Let's start with a tyrosine. It sits in a loop on the surface of our target, a flavodoxin from Clostridia, and it offers a binder two things at once: a broad aromatic ring to lie against and a polar hydroxyl at its tip. Flavodoxins are small electron-transfer proteins that carry a flavin cofactor. The question here is what a small helical protein needs in order to hold on to this one. Everything I say about structure or binding is computed from modelled complexes of the two proteins; nothing has been measured.

The target's sequence is MKGRLHYDSPYGSAEMVADAIGKEVNMIKEALLPAYMPEGIALMFLGCEGTKADKTTLGFISTMNPKRVANAALFCCNAKKSDNAINQMRDALKAVGVNVLDEAYVCNGKGGLFSGGKHPNADELAAAAKWARACVNKISD
The binder we start from is SRNRLILEKLIRIMKDKNPQIYDYLKANIDRIARVPSAKLDELMAKLEKHGEKIAAVEKDDDDFDDLVAYFSSLLEEIKETVDAAEQ

Here is the predicted structure of the unmutated complex.
Amino acid sequence: MKGRLHYDSPYGSAEMVADAIGKEVNMIKEALLPAYMPEGIALMFLGCEGTKADKTTLGFISTMNPKRVANAALFCCNAKKSDNAINQMRDALKAVGVNVLDEAYVCNGKGGLFSGGKHPNADELAAAAKWARACVNKISD
Amino acid sequence: SRNRLILEKLIRIMKDKNPQIYDYLKANIDRIARVPSAKLDELMAKLEKHGEKIAAVEKDDDDFDDLVAYFSSLLEEIKETVDAAEQ
Repeated sequence: MKGRLHYDSPYGSAEMVADAIGKEVNMIKEALLPAYMPEGIALMFLGCEGTKADKTTLGFISTMNPKRVANAALFCCNAKKSDNAINQMRDALKAVGVNVLDEAYVCNGKGGLFSGGKHPNADELAAAAKWARACVNKISD
Repeated sequence: SRNRLILEKLIRIMKDKNPQIYDYLKANIDRIARVPSAKLDELMAKLEKHGEKIAAVEKDDDDFDDLVAYFSSLLEEIKETVDAAEQ
């Protein structure tokens, strides 16, 4: 199966999740910079940070089509554990004809001194890996 | 020093954004500013850039909590770096 793993991670949280995903499902994590993306990608993991999908993320999605990417699985890190950015990415992907897996992954963002502890934590990274494996298994059937 | 100037700016920013961070920076400015470390200089540059982002948003912004959380993660690394230098 051809897979891709892309993320936008200005503060490092989504990169940590992408790293856990990539190790579990053997995909190289790649930022949203222009990358050669051949046709026939069966599953693309796409992640971001915050409560909104920014212009860079939505611009990246706008270049997709079903020949390039058949299915997308979405993840996001933010302190509110909001799925609003997930919903925005889902709508943008549907608009270009890419199928989006129903289950997305959302976890807390990076924290530290005086803020709710260190995130994503080991349990959140393990959950991301488990979620990613389930996504691959769905597509590989 | 460069790091002291950065910390003075961040104290002004945090006065109305986060009282705990404000108090921590005030209490520790001298300890932090006197540590000669390339790692600390790197962390301070990130801290300054991120503090400017916090200054640019209102406390009720949907992403304010994420901005403060990342700032706090940088402060934790700075604290660890300073503590190690004082051993």

The tyrosine is Tyr11 of the target. Around it lie other loops: Thr51 and Lys52 in one, Ala79 and Lys80 in another, and a glycine-rich stretch running from Gly109 to Ser115, with Phe114 near its end. Asn78 is on a strand edge close by. Notice the lysines, at 52, 80, 110 and 118. This is a surface with a good deal of positive charge.

The starting binder meets it mostly with its fourth helix. His50, Leu67 and Tyr70 lie against Tyr11. Asp62 and Asp63 work around Thr51 and the nearby lysines, Asp66 reaches Ala79, and Ser72 and Glu76 sit along the glycine-rich loop. From the second helix, Gln20 and Tyr24 cover Phe114. We change this binder step by step, always comparing with the best version so far, which I'll call the parent.

The first variant is Asp66Phe. Asp66, on helix 4, packs on the target's Asn78 and Ala79, and its side chain hydrogen-bonds to the backbone of Ala79. Probably, Asp66Phe leaves the binder binding the target less tightly. The model can't settle on a position for the new phenylalanine, so we have no firm contacts to describe. What we can say is that phenylalanine cannot make the aspartate's hydrogen bond, and that may be the cost. The parent stays as it was.

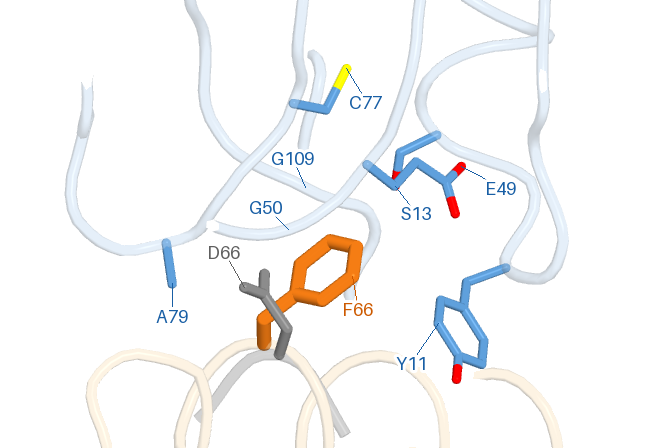
Asp66Phe, with the old side chain in gray, the new one in orange and target residues in blue, including Tyr11, Cys77 and Ala79. In every panel, a dashed line is a polar contact in that particular model; the text counts only contacts that most of the models share.

Next, Tyr70Thr. Tyr70 is also on helix 4, and in the parent its ring packs on Tyr11 of the target. With Tyr70Thr, the predicted affinity of the binder for the target falls. The threonine has no reliably modelled position. It is much smaller and has no ring, so the likely loss is the aromatic surface that covered Tyr11. We keep Tyr70.

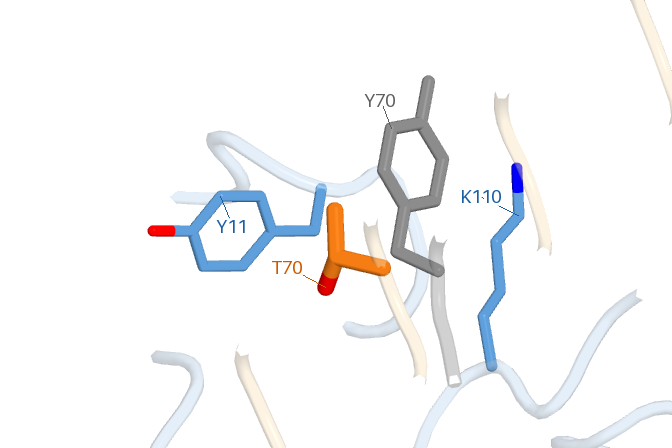
Tyr70Thr, shown beside Tyr11 and Lys110 of the target.

Now Asp63Leu, at the start of helix 4. Asp63 hydrogen-bonds to Thr51 of the target, both to its side chain and to its backbone. In silico, the Asp63Leu variant's affinity declines relative to the parent. Again the new side chain is not placed with confidence. Leucine is about the same size as aspartate but has no polar group, so it can't replace those hydrogen bonds, and that is the simplest inference. Asp63 stays.

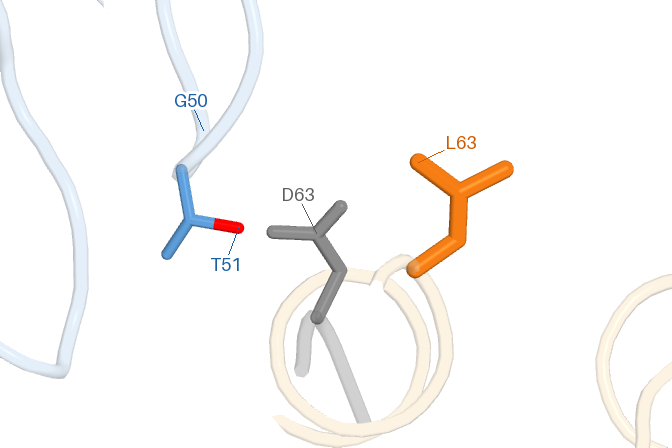
Asp63Leu, shown with Gly50 and Thr51 of the target.

We move along the helix to Ser72Asp. Ser72 lies on the glycine-rich loop, packing on Gly112 and Leu113. It hydrogen-bonds to the backbone of Leu113 through its side chain, and also backbone to backbone. Probably, Ser72Asp leaves the binder binding the target more tightly, as the prediction has it. The aspartate's side chain now hydrogen-bonds to the backbone of Leu113, Phe114 and Ser115, and to the side chain of Ser115 as well. A longer, charged acceptor seems to suit a loop with this much exposed backbone. Nearby, Glu76 gives up its bond to the backbone of Leu113 and packs on that residue instead. Asp72 is carried forward into the new parent.

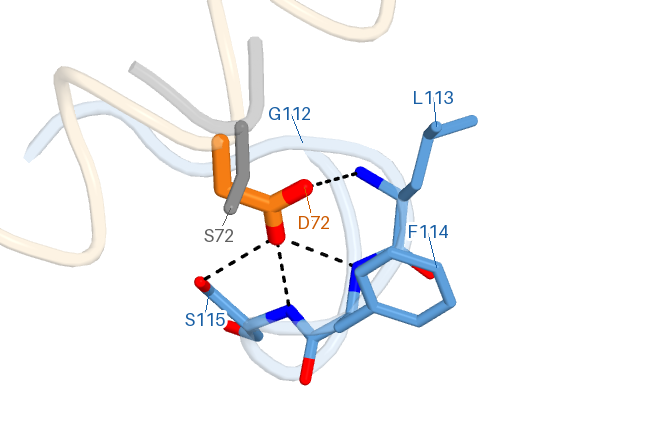
Ser72Asp, shown with Gly112, Leu113, Phe114 and Ser115 of the target.

The next variant makes three substitutions together: Asp63Tyr + Asp72Glu + Glu76Asp. In the current parent, Asp63 holds Thr51 and also forms a salt bridge with Lys52. Asp72 has the loop contacts we just saw, and Glu76 packs on Gly112, Leu113 and Lys118, with a salt bridge to Lys118. With Asp63Tyr + Asp72Glu + Glu76Asp, the predicted affinity of the binder for the target falls a long way. None of the three new side chains gets a trustworthy position. Tyrosine does remove the negative charge facing Lys52, which may contribute, but the variant can't tell us how the loss divides among the three. All three substitutions are dropped.

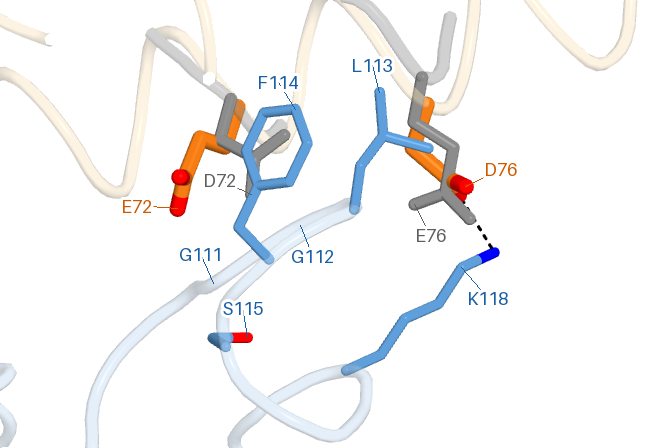
Asp72Glu + Glu76Asp, shown along the target's glycine-rich loop from Gly111 to Ser115, with Lys118.

Glu76Asp comes back in the next variant, in different company: Ala69Gly + Glu76Asp + Thr81Ile. Ala69 only grazes the loop around Lys110 to Gly112 and Ser115. Glu76 is the residue bridged to Lys118. Thr81, near the end of the helix, has no lasting contact with the target. In silico, the Ala69Gly + Glu76Asp + Thr81Ile variant's affinity improves over the parent. The contacts don't say why. Gly69 grazes the same residues as before, Ile81 still touches nothing steadily, and the shorter Asp76 is left with only marginal contact, its salt bridge gone. We can't credit any one of the three, but all three are carried forward.

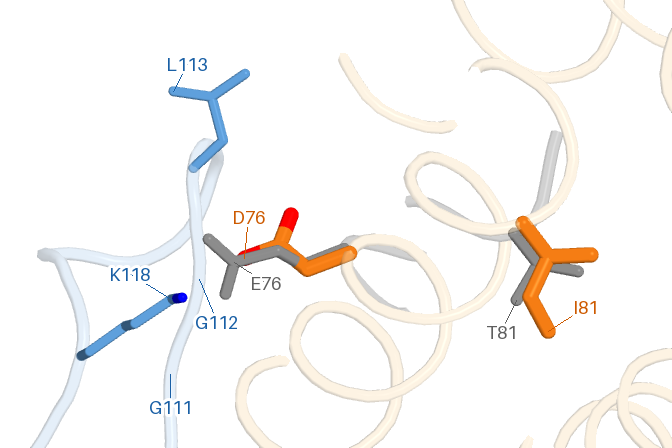
Glu76Asp + Thr81Ile, shown with Gly111, Gly112, Leu113 and Lys118 of the target.

Back to our tyrosine, with His50Gln. His50 is on helix 3, and it packs on Tyr11 of the target. Probably, His50Gln leaves the binder binding the target more tightly, at least by prediction. The glutamine packs on Tyr11 too, so the list of contacts looks the same before and after and doesn't account for the gain. All we can infer is that an aromatic ring isn't required at this position. Gln50 joins the parent.

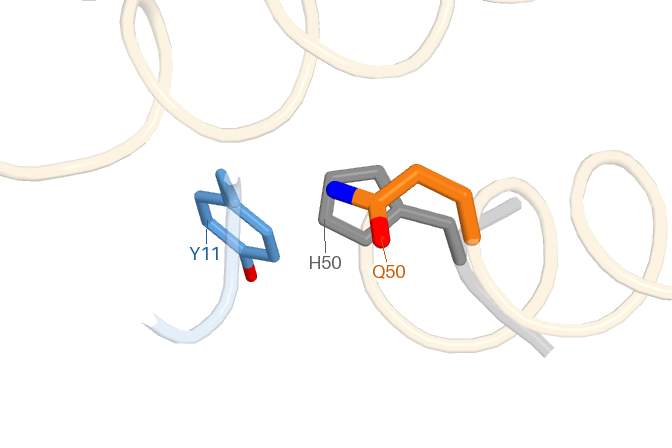
His50Gln, shown beside Tyr11 of the target.

We return to position 66 with a gentler substitution, Asp66Glu. It keeps the charge and adds one carbon. The aspartate, remember, packs on Asn78 and Ala79 and hydrogen-bonds to the backbone of Ala79. With Asp66Glu, the predicted affinity of the binder for the target falls sharply. Glutamate does keep the hydrogen bond to Ala79's backbone, and it packs on Tyr11 and Asn78. But it also comes close to Glu49 of the target, and two negative charges near each other should repel. That is a plausible reason, and it suggests that the length of the acid matters here as well as its charge. Asp66 remains.

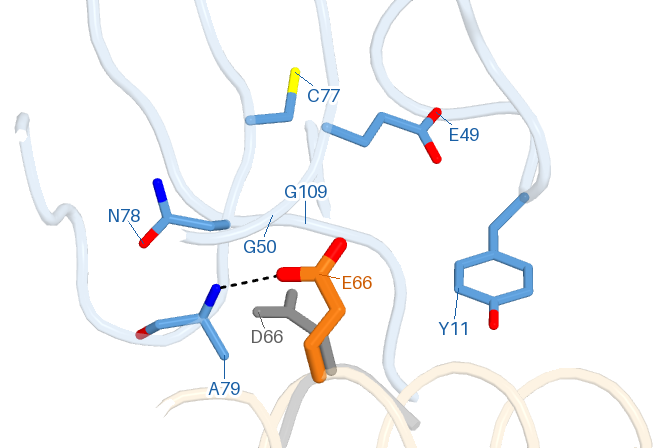
Asp66Glu, shown with Tyr11, Glu49, Asn78 and Ala79 of the target.

One more at the same position: Asp66Ile, replacing the same aspartate and the same contacts with a branched, greasy side chain. In silico, the Asp66Ile variant's affinity declines steeply relative to the parent. The isoleucine's placement is uncertain, so we can't describe what it touches. Like phenylalanine before it, it has no way to hydrogen-bond to Ala79's backbone, and that fits the drop. The parent is unchanged.

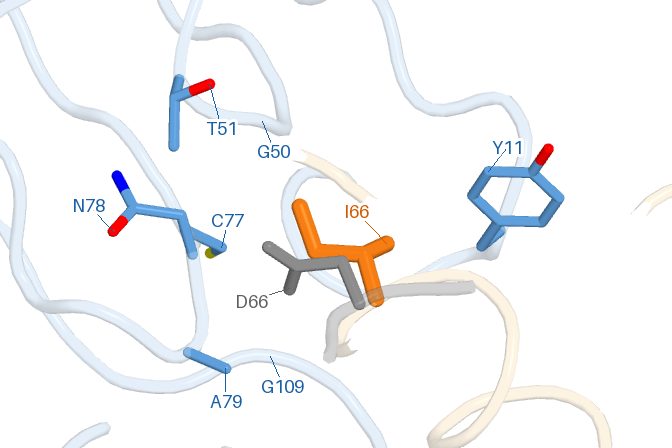
Asp66Ile, shown with Tyr11, Thr51, Asn78 and Ala79 of the target.

Ala27Ser takes us to helix 2, to a residue with no steady contact with the target. Probably, Ala27Ser leaves the binder binding the target just as tightly. The serine makes no lasting contact either. A small side chain replaces another small one away from the interface, so a flat prediction is easy to accept. With nothing gained, Ala27 is kept.

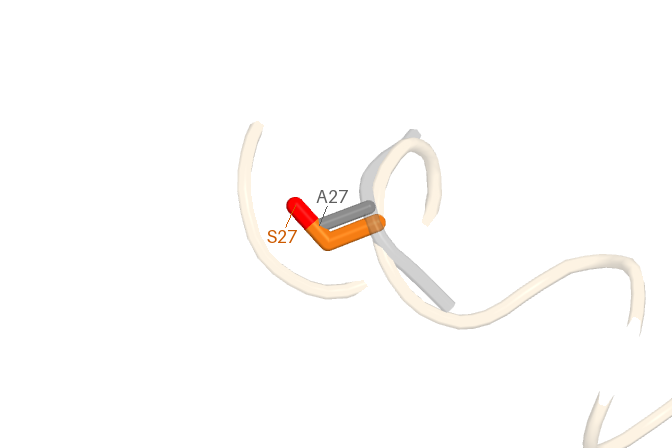
Ala27Ser, at a position with no target residue close enough to be drawn.

Now Leu67His, on helix 4. Leu67 makes only slight contact with Tyr11 in the current parent. With Leu67His, the predicted affinity of the binder for the target rises. The histidine packs on Tyr11 and hydrogen-bonds to it as well. So it uses both things the tyrosine offers, the ring and the hydroxyl, where leucine could only offer grease. That is a reasonable explanation for the gain, though still an inference. His67 goes into the parent.

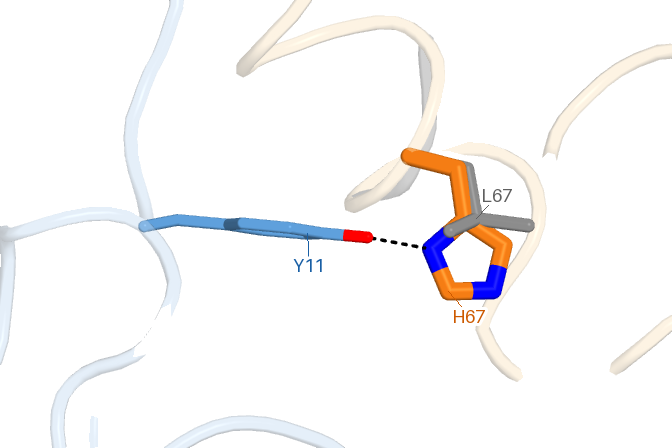
Leu67His, shown beside Tyr11 of the target.

Can we add still more around Tyr11? Lys53Tyr tries a ring on helix 3, where Lys53 just brushes the target's tyrosine. In silico, the Lys53Tyr variant's affinity is on par with the parent. The new tyrosine also does no more than brush Tyr11. An aromatic side chain presumably helps only if it can actually reach its partner. Lys53 stays.

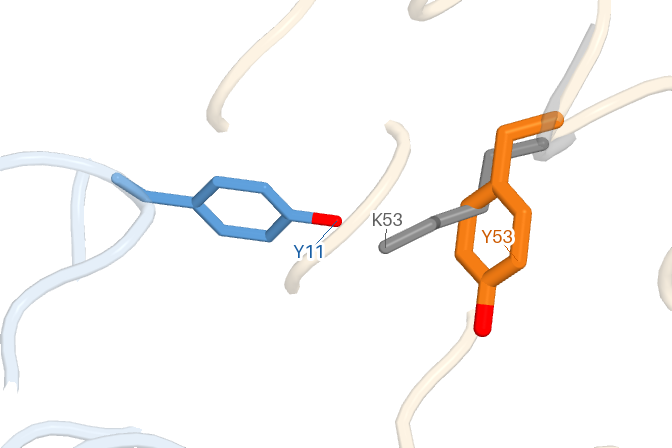
Lys53Tyr, shown beside Tyr11 of the target.

The next variant is another trio: Tyr24Trp + Asp63Thr + Ser73His. Tyr24, on helix 2, packs on Phe114 of the target. Asp63 has its hydrogen bonds to Thr51 and its salt bridge with Lys52. Ser73, on helix 4, packs on Lys110. Probably, Tyr24Trp + Asp63Thr + Ser73His leaves the binder binding the target far less tightly. Trp24 covers Leu113 as well as Phe114, and His73 reaches Gly111 as well as Lys110, so two of the three gain contact. Thr63, by contrast, has no steady contact at all, and Asp62 next door loses its salt bridge with Lys80. The lost acid contacts are the natural suspect, but with three substitutions made together that remains a suspicion. None is kept.

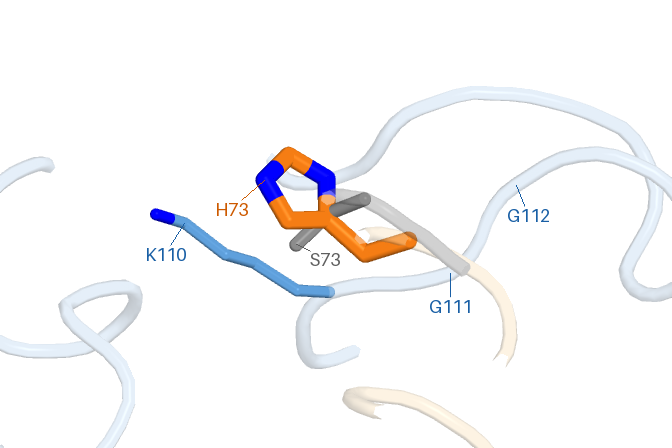
Ser73His, shown with Lys110, Gly111 and Gly112 of the target.

Position 24 now gets a substitution of its own, Tyr24Glu. The tyrosine being replaced is the one that packs on Phe114. With Tyr24Glu, the predicted affinity of the binder for the target falls a long way. The glutamate makes no steady contact with the target, and neighbouring Ile21 loses its packing on Phe114 too. A charged side chain is a poor match for a hydrophobic ring, which probably explains much of this. Asp76 does pick up a salt bridge with Lys118, but evidently that isn't enough to compensate. Tyr24 stays.

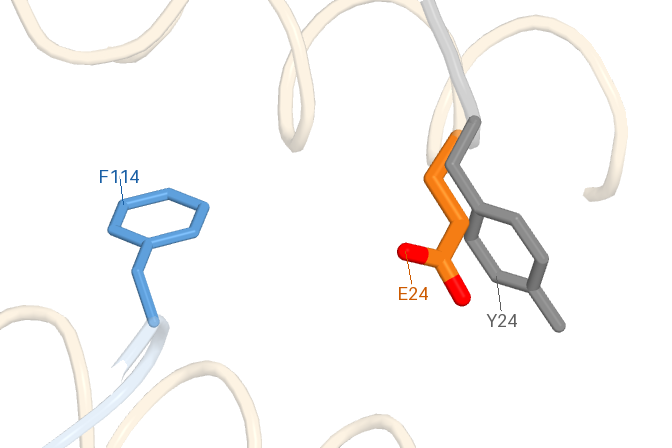
Tyr24Glu, shown beside Phe114 of the target.

What if we keep the position hydrophobic? Tyr24Leu swaps the same tyrosine, packed on the same Phe114, for a smaller greasy side chain. In silico, the Tyr24Leu variant's affinity declines relative to the parent, though less severely than with glutamate. Leucine still packs on Phe114. What it lacks is the aromatic ring, so hydrophobic character alone seems not to be enough. The parent keeps its tyrosine.

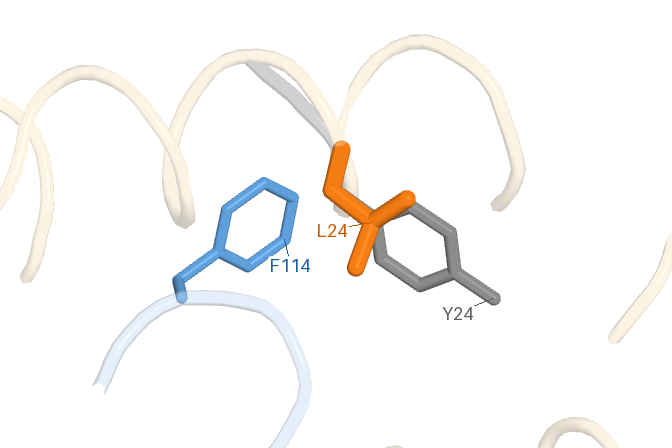
Tyr24Leu, shown beside Phe114 of the target.

Asp65Arg is a reversal of charge on helix 4, at a residue that hardly meets Ala79 of the target. Probably, Asp65Arg leaves the binder binding the target about as tightly as before. The arginine packs on Ala79, so there is a little more contact, but the prediction doesn't move. This position looks tolerant, perhaps because so little depended on the aspartate. Asp65 is retained.

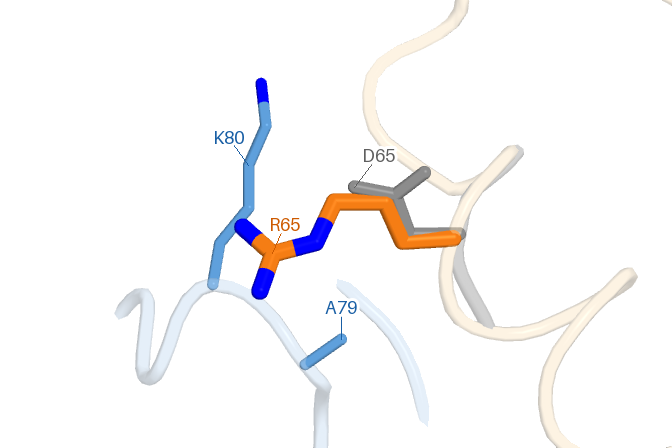
Asp65Arg, shown with Ala79 and Lys80 of the target.

Back to Tyr24 once more, this time with Tyr24Lys. The parent's tyrosine is still packed on Phe114. With Tyr24Lys, the predicted affinity of the binder for the target falls. The long lysine side chain does pack on Phe114, but Ile21 loses its contact there, and Asp72 loses a hydrogen bond to the backbone of Gly112. As with leucine, touching Phe114 is not the same as covering it with a ring. Tyr24 survives again.

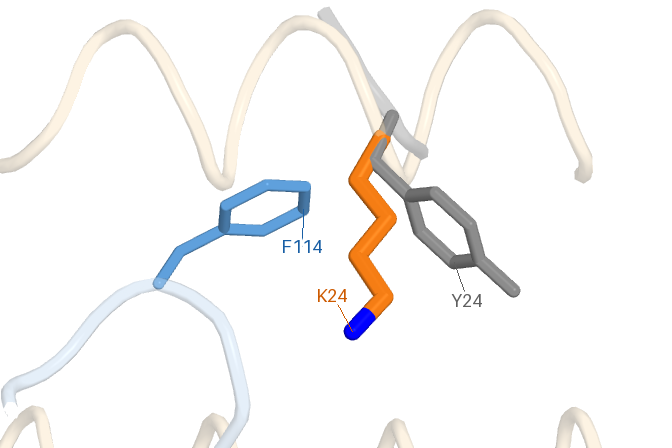
Tyr24Lys, shown beside Phe114 of the target.

Histidine helped at position 67, so let's look at it at position 70, against the same target tyrosine. The variant is Tyr70His, and the residue it replaces packs on Tyr11. In silico, the Tyr70His variant's affinity declines relative to the parent. His70 still packs on Tyr11, while Ser73 loses its packing on Lys110. Histidine has the smaller ring, so it may simply cover less of Tyr11. Tyr70 is kept.

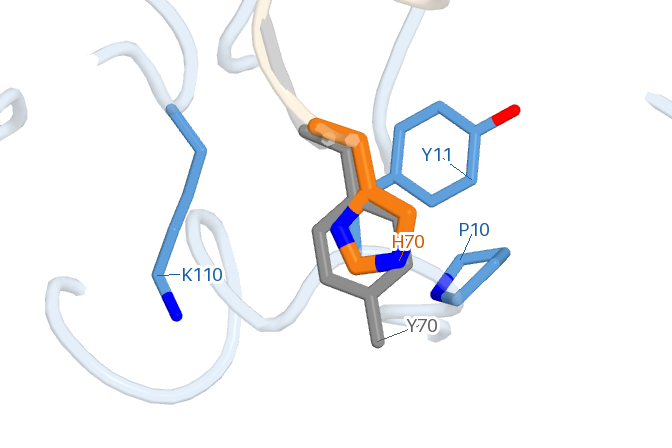
Tyr70His, shown with Pro10, Tyr11 and Lys110 of the target.

Finally, Asp76Leu. In the current parent, Asp76 packs on Gly112 and hydrogen-bonds to the backbone of Leu113. Probably, Asp76Leu leaves the binder binding the target just as tightly. Leu76 gives up that hydrogen bond but packs on Gly112, Leu113 and Lys118. One kind of contact appears to pay for the other. Since the prediction is no better, Asp76 stays.

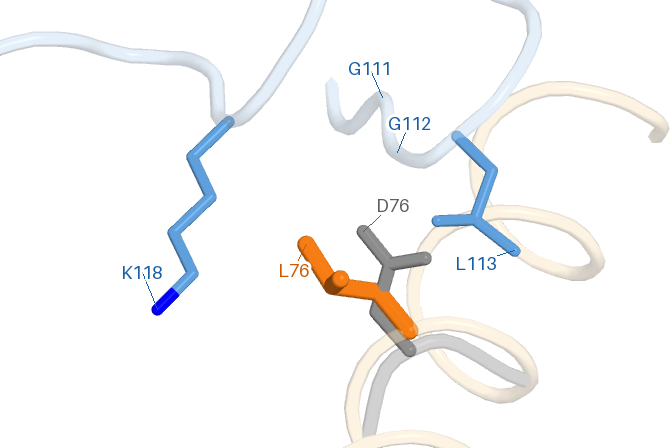
Asp76Leu, shown with Gly111, Gly112, Leu113 and Lys118 of the target.

That was the last variant, so the parent we now hold is the overall best. It carries Ser72Asp, Ala69Gly, Glu76Asp, Thr81Ile, His50Gln and Leu67His, and it is predicted to bind far more tightly than the starting binder.

The final sequence is SRNRLILEKLIRIMKDKNPQIYDYLKANIDRIARVPSAKLDELMAKLEKQGEKIAAVEKDDDDFDDHVGYFDSLLDEIKEIVDAAEQ

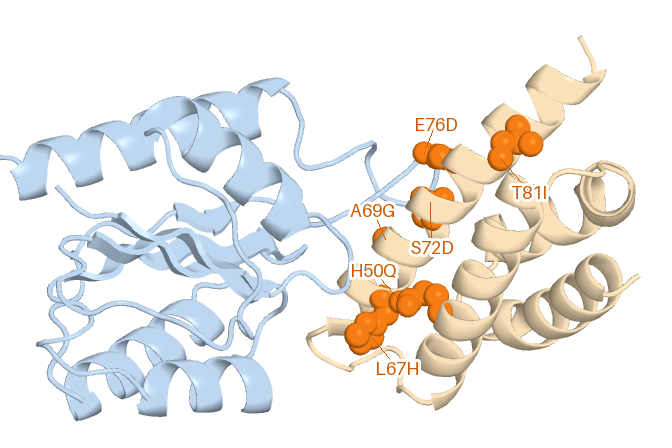
The whole final complex, with the target in pale blue, the binder in pale orange and the side chains that differ from the start as orange spheres.

So what does this target want from a binder, as far as the predictions can tell us?

Around Tyr11, they favor side chains that use both its ring and its hydroxyl. Position 70 wants a tyrosine: threonine and histidine were both predicted to be weaker. Position 67 favors histidine over leucine, and position 50 favors glutamine over histidine. In the final model, both His67 and Gln50 pack on Tyr11 and hydrogen-bond to it.

At Phe114, keep a tyrosine at position 24. Leucine, lysine and glutamate were all predicted to lose affinity, glutamate most heavily. Tryptophan was tried only as part of a trio, so it hasn't had a fair test.

Along the loops, the predictions favor short acids that meet exposed backbone or lysines. Asp66 belongs beside Ala79; avoid hydrophobic replacements, and avoid glutamate, which comes close to the target's Glu49. Asp63 belongs at Thr51 and Lys52. Leucine was weaker there on its own, while tyrosine and threonine appeared only in variants with other changes. Asp72 suits the backbone from Gly112 to Ser115, and was favored over serine. Glutamate at that position was tested only in company, so the case against it is open.

Some positions look forgiving. Position 76 accepts aspartate or leucine about equally, and positions 27, 53 and 65 hardly respond to the single changes tried. Gly69 and Ile81 came in together with Asp76, so we can't say which of them helps. If you were designing the next binder for this site, the predictions would have you protect the two tyrosines and the three key aspartates first, and explore elsewhere.